# Mutations in a nanobody directed against yeast YOR238W

A phenylalanine on a helix, surrounded in the site by many charged side chains, marked the surface where a nanobody was modelled against YOR238W, an uncharacterized protein of Saccharomyces cerevisiae. Computation, not measurement, supplied the structures and decided whether each mutation strengthened, weakened or maintained binding.

Target sequence: MDEKVELILVPCHSIWKSSSHPSDNSVNLGQLPEYWHLAPFQYEGNDHLAFIKHGLTAIKLLLQRFDTATVIFSGSQTKKEAGAISEAQSYYFLFEKLIRYVMSNDNIDVPNFDNELRLLLKEVKNLLSSQNVNVDELFYGGSITTEEFSLDSFDNLIYSIYRFEEVNKKFPQKITIIGFAFKMPRFISCHAKAIDYPQSNITYIGIDPKPANYNQTQLSKYYDDLVQMEDKNALSLFSSDWYATKDRLLTKKRSRNPFNRTAPYAQNIFCKENGKRIEGIEDDEEYFETKIKCKMPWSSPRQ

Starting nanobody: QLQLVESGGGLVQAGGSLRLSCTASRSDYAMGWFRQGPGKEREFVASISWSGGSTYYADSVKGRFTISRDNAKNTLYLQMNSLKSEDTAVYYCAAGEWYSDLSYDYWGKGTRVTVSS

Predicted structure:
Amino acid sequence: MDEKVELILVPCHSIWKSSSHPSDNSVNLGQLPEYWHLAPFQYEGNDHLAFIKHGLTAIKLLLQRFDTATVIFSGSQTKKEAGAISEAQSYYFLFEKLIRYVMSNDNIDVPNFDNELRLLLKEVKNLLSSQNVNVDELFYGGSITTEEFSLDSFDNLIYSIYRFEEVNKKFPQKITIIGFAFKMPRFISCHAKAIDYPQSNITYIGIDPKPANYNQTQLSKYYDDLVQMEDKNALSLFSSDWYATKDRLLTKKRSRNPFNRTAPYAQNIFCKENGKRIEGIEDDEEYFETKIKCKMPWSSPRQ
Amino acid sequence: QLQLVESGGGLVQAGGSLRLSCTASRSDYAMGWFRQGPGKEREFVASISWSGGSTYYADSVKGRFTISRDNAKNTLYLQMNSLKSEDTAVYYCAAGEWYSDLSYDYWGKGTRVTVSS
């Protein structure tokens, strides 16, 4: 039995519409924004292509570390219009379809993929071929799975740690997060610190959205706006509400759970015995010092 | 909470025009229009960046529909020209906090557009 020690975490950002089908006999591989349940802000940057880059990067790393890593797609059933399918499960379905597509076709030049994504897909195909990968083993053998209860980025991290333990019977000794580059500070400087995960054992690989046909001035403005809105809508809030138990972060979390899902991770210190989340932590620093610091299974030993 | 209120729907003959409006309680959101025809899934129509500098359109409406916004009035517009019977749908205004953790959107109640032949 392989000794799994690394969690490769992909926070999910949308739901792929597997049933969407163009009239022209082309294959839905997630390459068009219409194949996703996108928010209005996700169109300008072609965010759907970034979602695919995140998942393919995770699979690339898994192929390089197959014996020691587990990939977890993380995201809940967040859209009423999509029905009872989670972001994580939709990513799992898409990436299985995409990997089977590249193994079945010599020409993998997918229309509407950008140059960066085409190169990444070629790299993944080369690894799959050179290692003679059994796709059934890759997807059904326990190396790729889902975490389907997360309602924010704090949940993405903490719930995926417990999901990793649920499937591997050990907590991860190393975490690699693959997501948007502009979100790195909230994961590394807020979430990982708030749960006492050792900074030397966590890595972030960032891939941002990319607007098509923007000149340098437009690109600079776009990325400046991303950073400003990340600070306004997330980073500043998590800096004063480490565990998302208060005020605006709690309200946002509640609004993301239209199907009333309750996470099943019994050992999760951030859930009550009845499965309900802990709410209303008044003093986050005191909570950390008394409940978390040096007390988590993943905490560094003293001295 | 963000509140979204659509208006401007109605009955129009094919080839005609309508202008939809959506008033939001705040202006710092990316916004868009979606529609749901009889027996169909809700589909994307158009979106506009929060600054108004970038627009994106579904192929089925490109060249016929124009999205715009007036951030001073917290109002989103959809100018619909050369209307066809297949444009008959309930049109929904949607907004989302830019790059929050989830893809959750705020949705209006919708305004009905009926295009008669």
């Amino acid at each position: 039995m392989d000794e799994k020690v690394e969690l490769i975490l992909v926070p999910c950002h949308s739901i792929w519409k597997s049933s969407s089908h163009p009239s022209d006999n082309s294959v839905n591989l997630g390459q068009l924004p219409e194949y996703w349940h996108l928010a209005p802000f996700q169109y300008e940057g072609n965010d759907h292509l970034a979602f695919i880059k995140h998942g393919l990067t995770a699979i690339k790393l898994l192929l390089q570390r197959f014996d020691t890593a587990t990939v977890i797609f993380s995201g809940s059933q967040t859209k009423k219009e999509a029905g009872a399918i989670s972001e994580a499960q939709s990513y799992y379905f898409l990436f299985e379809k995409l990997i089977r597509y590249v193994m079945s076709n010599d020409n993998i030049d997918v229309p509407n993929f950008d140059n960066e994504l085409r190169l990444l897909l070629k790299e993944v195909k080369n690894l799959l071929s050179s290692q003679n990968v059994n796709v059934d083993e890759l997807f059904y053998g326990g190396s790729i799975t889902t975490e389907e209860f997360s309602l924010d980025s704090f949940d993405n991290l903490i719930y995926s740690i417990y999901r990793f333990e649920e499937v591997n019977k050990k907590f991860p000794q190393k975490i690699t997060i693959i997501g948007f580059a502009f979100k790195m500070p909230r994961f590394i400087s807020c979430h990982a610190k708030a749960i006492d995960y050792p900074q030397s054992n966590i890595t972030y690989i960032g891939i941002d959205p990319k607007p098509a046909n923007y000149n340098q001035t437009q690109l600079s403005k776009y990325y400046d706006d991303l950073v400003q809105m990340e600070d306004k809508n997330a980073l500043s809030l998590f800096s004063s509400d480490w565990y998302a138990t208060k005020d605006r972060l709690l309200t946002k979390k509640r609004s993301r759970n239209p199907f009333n899902r309750t996470a099943p991770y019994a050992q999760n210190i951030f859930c009550k015995e009845n499965g309900k989340r802990i709410e209303g932590i008044e003093d986050d620093e005191e909570y950390f010092e008394t409940k978390i610091k040096c007390k988590m299974p993943w905490s560094s030993p003293r001295q | 909470q963000l509140q979204l209120v659509e208006s401007g729907g109605g009955l129009v003959q094919a080839g005609g025009s309508l202008r939809l409006s959506c008033t939001a309680s705040r202006s710092d959101y990316a916004m868009g229009w979606f529609r749901q025809g009889p027996g169909k899934e809700r589909e994307f129509v158009a979106s506009i960046s929060w600054s108004g500098g970038s627009t994106y359109y579904a192929d089925s409406v490109k060249g016929r529909f124009t999205i715009s916004r007036d951030n001073a009035k917290n109002t989103l517009y959809l100018q619909m020209n050369s209307l066809k019977s297949e444009d008959t749908a309930v049109y929904y205004c949607a907004a989302g906090e830019w790059y929050s953790d989830l893809s959750y959107d705020y949705w209006g109640k919708g305004t009905r557009v009926t295009v008669s032949s």

Residues are numbered sequentially along each chain, without an antibody scheme. The phenylalanine, target Phe41, lay against binder Ala30, Trp98 and Tyr99, the last two in the third complementarity-determining region (CDR3). Each design was compared with its parent sequence, the best found up to that point.

## Arg26Thr

Arg26Thr, in CDR1, slightly increased predicted affinity. The arginine had stood near target Arg248, whereas threonine made no lasting contact, so relief of repulsion between positive charges is a plausible cause. This design became the parent sequence.

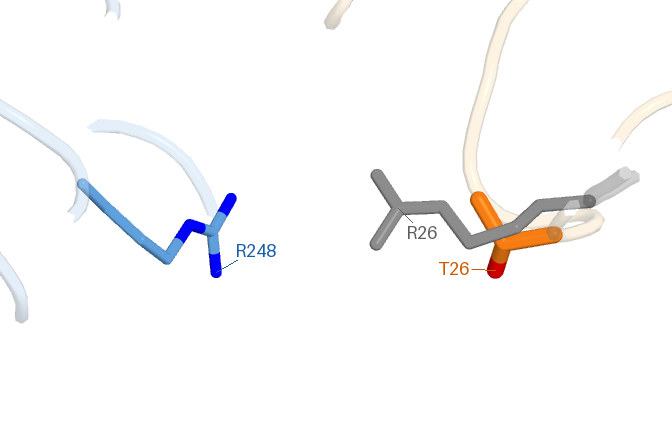
Arg26Thr beside target Arg248, with the old side chain in gray, the new one in orange and the target in blue. These views use one predicted model apiece and draw its polar contacts as dashes; the discussion ignores those that don't recur across predictions.

## Thr26Gly and Gly96Thr

With Thr26Gly and Gly96Thr, predicted affinity was higher. Position 26 had no persistent partner either way. At the start of CDR3, glycine had only grazed target Phe41, while threonine rested against both it and target Ala39. Filling this space probably helped, although the mutations were not tested separately. Both were carried forward.

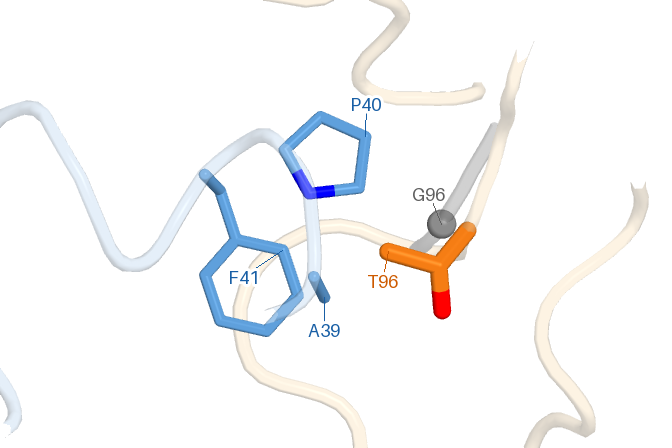
Gly96Thr with target Ala39, Pro40 and Phe41.

## Thr96Gly and Trp98Tyr

Combining Thr96Gly with Trp98Tyr left predicted affinity about the same. Glycine gave up the close fit against target Ala39 and Phe41, while tyrosine kept the tryptophan's contacts with target Phe41 and Met229 and added Leu226. Losses and gains may have cancelled, and the parent sequence was retained.

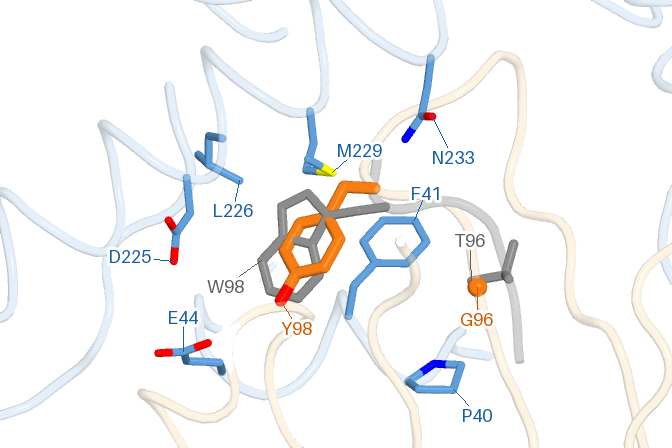
Trp98Tyr and Thr96Gly near target Phe41, Leu226 and Met229.

## Ser47Thr and Thr96Gly

The design carrying Ser47Thr and Thr96Gly was less likely to bind, by the model. At framework position 47, threonine reproduced the serine's hydrogen bond to the backbone of target Pro40. Gly96 lost touch with target Ala39 and Phe41, which seems the likelier cost. Neither mutation was kept.

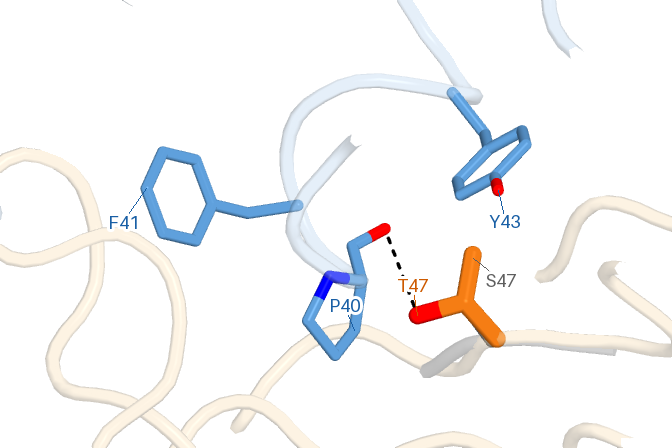
Ser47Thr with target Pro40, Phe41 and Tyr43.

## Thr96Gly and Tyr104Glu

Predicted affinity hardly changed with Thr96Gly and Tyr104Glu, and the parent sequence stood. In CDR3, glutamate lay against target Ser255 as tyrosine had, suggesting that this contact did not require a ring. Packing at position 96 dwindled, perhaps offset by new contacts such as binder Ala30 with target Pro40.

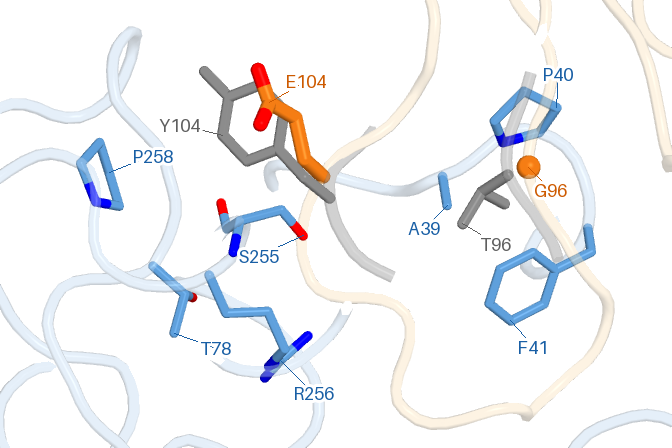
Tyr104Glu and Thr96Gly near target Pro40, Phe41 and Ser255.

## Asp28Glu and Tyr99Ile

Asp28Glu with Tyr99Ile decreased predicted affinity and was set aside. Tyr99 had nestled among target Phe41, Phe182, Pro209 and Leu226, hydrogen bonding to Asp47 and Tyr222. Isoleucine, lacking both ring and hydroxyl, met target Leu237 and Lys252 instead, and the binder shifted. In CDR1, Glu28 lost the aspartate's salt bridge to target Lys232, so either mutation could have contributed.

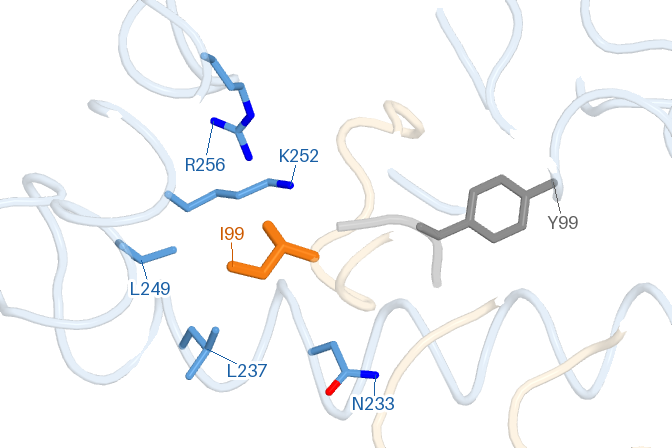
Tyr99Ile near target Leu237 and Lys252, with the old binder laid onto the new pose.

## Ser27Thr and Thr96Gly

Predicted affinity was lower after Ser27Thr and Thr96Gly, so neither was adopted. Position 27 in CDR1 had no stable contact before or after, while Gly96 only brushed target Pro40 and Phe41. Binder Tyr99 also lost its hydrogen bond to target Asp47, consistent with a less securely seated CDR3.

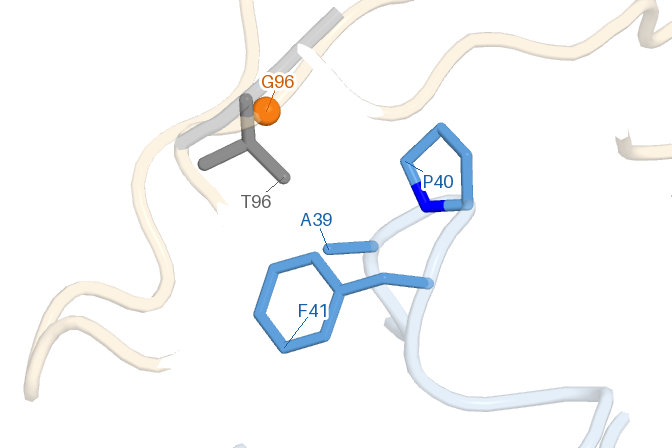
Thr96Gly with target Ala39, Pro40 and Phe41.

## Ser54Arg

The single CDR2 mutation Ser54Arg increased predicted affinity. Serine had scarcely reached target Glu44. Arginine lay against target Tyr222 and formed salt bridges with Glu44 and Asp225, its length and positive charge apparently suiting two carboxylates on separate helices. This design became the parent sequence.

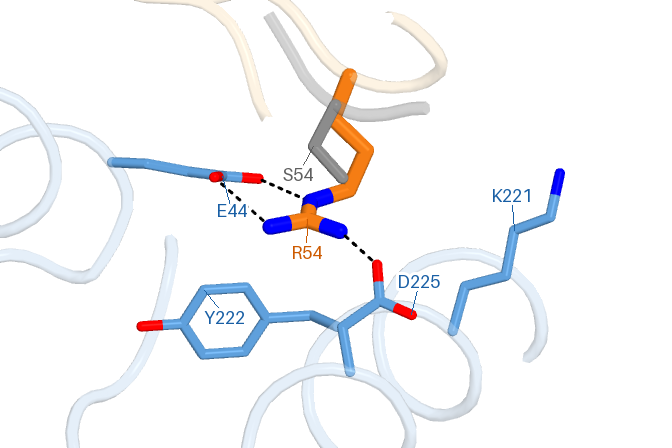
Ser54Arg with target Glu44, Lys221, Tyr222 and Asp225.

## Ser51Arg, Arg54Ser and Thr96Gly

Together, Ser51Arg, Arg54Ser and Thr96Gly lowered predicted affinity and were not retained. Position 51 in CDR2, previously unengaged, gained a salt bridge to target Asp225 but approached the like-charged Lys221. Ser54 exchanged both salt bridges for hydrogen bonds to target Glu44 and Tyr214. The relocated arginine seemingly could not make up for the combined losses at positions 54 and 96.

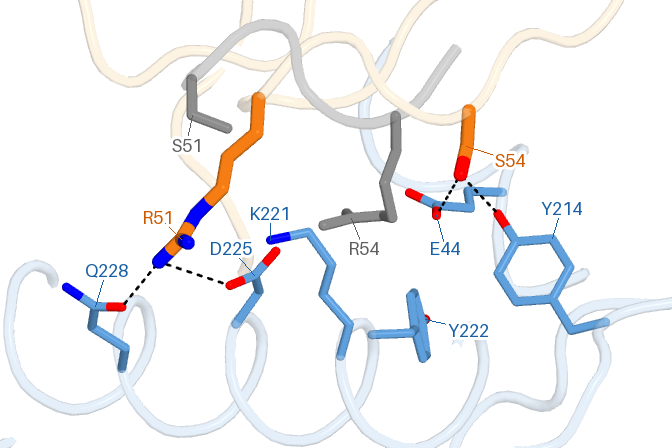
Arg54Ser and Ser51Arg near target Glu44, Lys221 and Asp225.

## Ser47Tyr and Gly53Asp

By the model, a design with Ser47Tyr and Gly53Asp was about as likely to bind as the parent sequence, which stayed in place. Tyrosine reached beyond target Pro40 to Phe41 and Glu44. Asp53 touched target Lys221, where glycine had had no partner, but brought negative charge near Asp225. Repulsion may have offset the added packing.

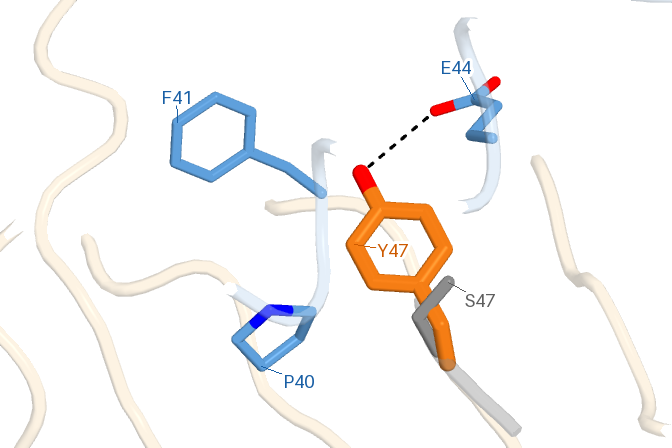
Ser47Tyr with target Pro40, Phe41 and Glu44.

## Ser47Ala, Arg54Ser and Thr96Gly

Predicted affinity decreased when Ser47Ala accompanied Arg54Ser and Thr96Gly. Alanine still rested on target Pro40, but position 54 lost its salt bridges and position 96 its packing. Those losses offer the readier explanation, though no mutation was isolated. The design was dropped.

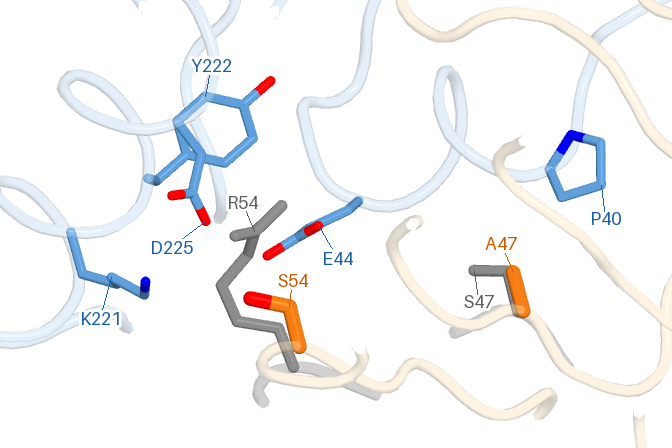
Arg54Ser and Ser47Ala near target Pro40, Glu44 and Asp225.

## Arg54Ser, Thr96Gly and Leu102Phe

Arg54Ser, Thr96Gly and Leu102Phe gave lower predicted affinity and were discarded. Leu102 in CDR3 had fitted against target Leu151 and Arg256. The bulkier phenylalanine kept the latter but traded Leu151 for target Lys252, and the binder moved. Its effect could not be separated from the contacts lost at positions 54 and 96.

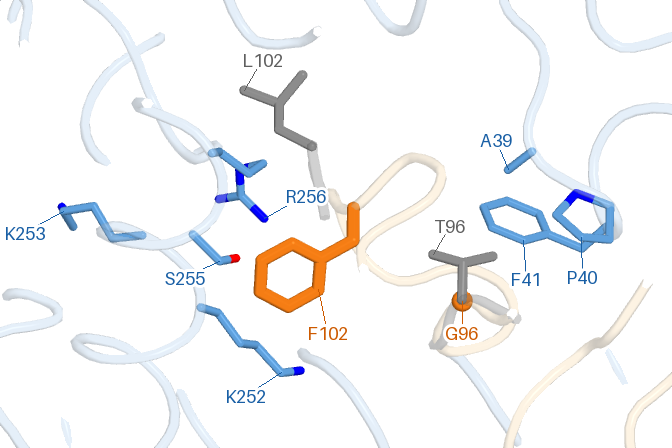
Leu102Phe and Thr96Gly near target Phe41, Lys252 and Arg256.

## Arg54Ser, Thr96Gly and Leu102Met

With Arg54Ser, Thr96Gly and Leu102Met, predicted affinity was far lower, and the parent sequence remained. Methionine also left target Leu151, meeting Thr78, Ser255 and Arg256 in a shifted pose. Only position 102 distinguished this design from the preceding one, so in this background the flexible methionine appeared less suitable than phenylalanine.

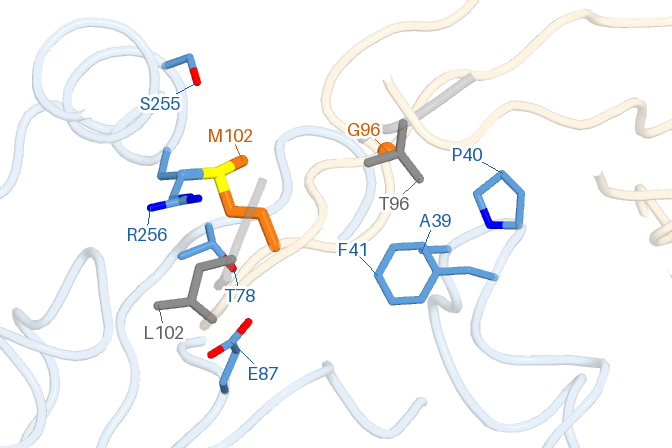
Leu102Met and Thr96Gly near target Phe41, Thr78, Ser255 and Arg256.

## Gly53Glu and Trp98Pro

Gly53Glu and Trp98Pro made the nanobody more likely to bind, by the model, and both were kept. Glu53, like glycine, found no regular partner. Proline preserved the tryptophan's contacts with target Phe41 and Met229 and gained a backbone hydrogen bond to Asn233. Its ring may have steadied CDR3, but the contacts alone do not establish the cause.

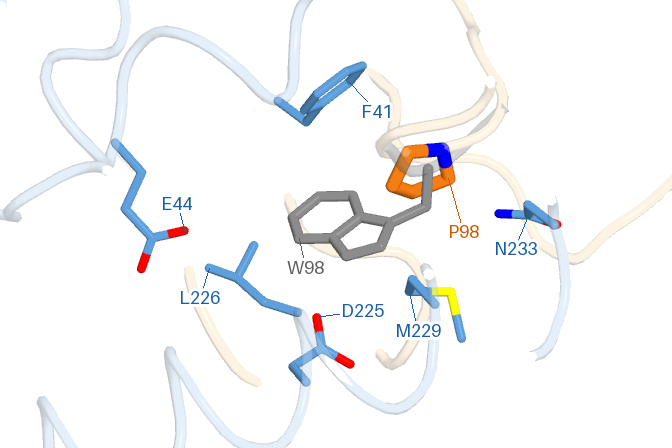
Trp98Pro near target Phe41, Met229 and Asn233.

## Tyr56Arg

Tyr56Arg, at the end of CDR2, decreased predicted affinity and was not adopted. Tyrosine had lain against target Tyr43 and Glu44. Arginine hydrogen bonded to target Asn46 and the Tyr43 backbone but left Glu44, while binder Ser47 and Trp50 lost hydrogen bonds. An aromatic face seemed to suit this patch better.

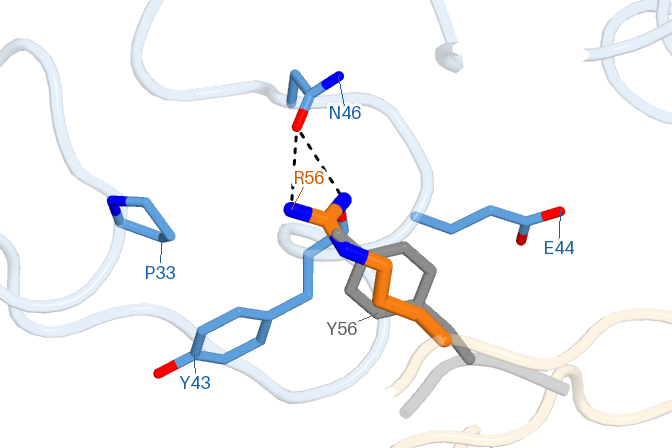
Tyr56Arg with target Pro33, Tyr43, Glu44 and Asn46.

## Asp105Trp

Predicted affinity was slightly lower with Asp105Trp, near the end of CDR3, so the parent sequence was kept. Tryptophan spread across target His37 to Pro40 and removed a like charge near Glu81, but forfeited the salt bridge to target Lys79. That loss, with reduced packing by binder Pro98 and Tyr99, may have outweighed the new surface.

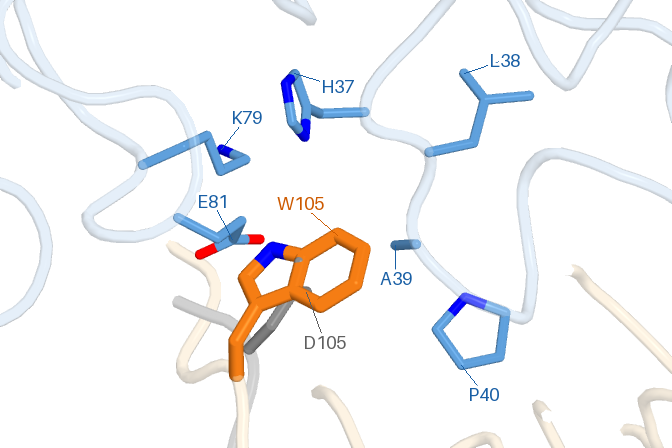
Asp105Trp near target His37, Pro40, Lys79 and Glu81.

## The resulting nanobody and the preferences of the site

The best design carried Arg26Gly, Gly53Glu, Ser54Arg, Gly96Thr and Trp98Pro. Its predicted affinity was far higher than that of the starting nanobody, and its interface was modelled with moderate confidence.

Final sequence: QLQLVESGGGLVQAGGSLRLSCTASGSDYAMGWFRQGPGKEREFVASISWSGERTYYADSVKGRFTISRDNAKNTLYLQMNSLKSEDTAVYYCAATEPYSDLSYDYWGKGTRVTVSS

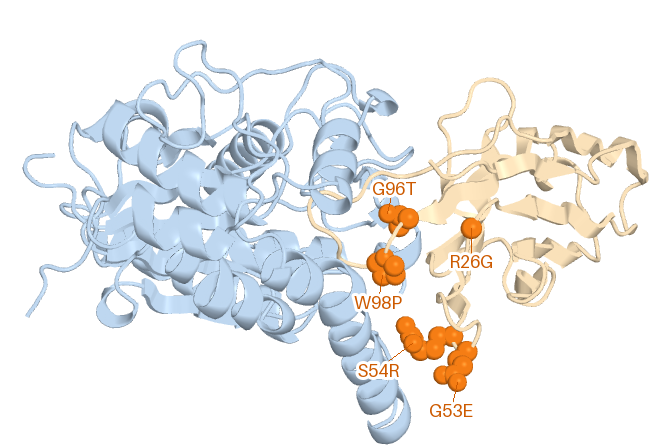
The whole final complex, with the target in pale blue, the binder in pale orange and side chains that differ from the start as orange spheres.

The predictions favored a binder that enclosed target Phe41 with a compact threonine at position 96, proline at 98 (where aromatic rings also fitted) and tyrosine at 99. They also favored arginine at 54, spanning target Glu44 and Asp225, an aromatic ring at 56, and leucine at 102 against target Leu151. Acidic binder residues met the basic ones of the target: Asp28 paired with Lys232, Asp105 with Lys79, and the untested Glu97 and Asp101 with Arg248 and Arg186, among others.

The predictions argued against positive charge at binder position 26, arginine at 56 and, mildly, tryptophan at 105. Designs that lost Arg54, Tyr99 or Leu102 all had lower predicted affinity, and restoring Gly96 never raised it, although these mutations always came with others. On balance, the model preferred complementary charges and a close fit around target Phe41 to added bulk.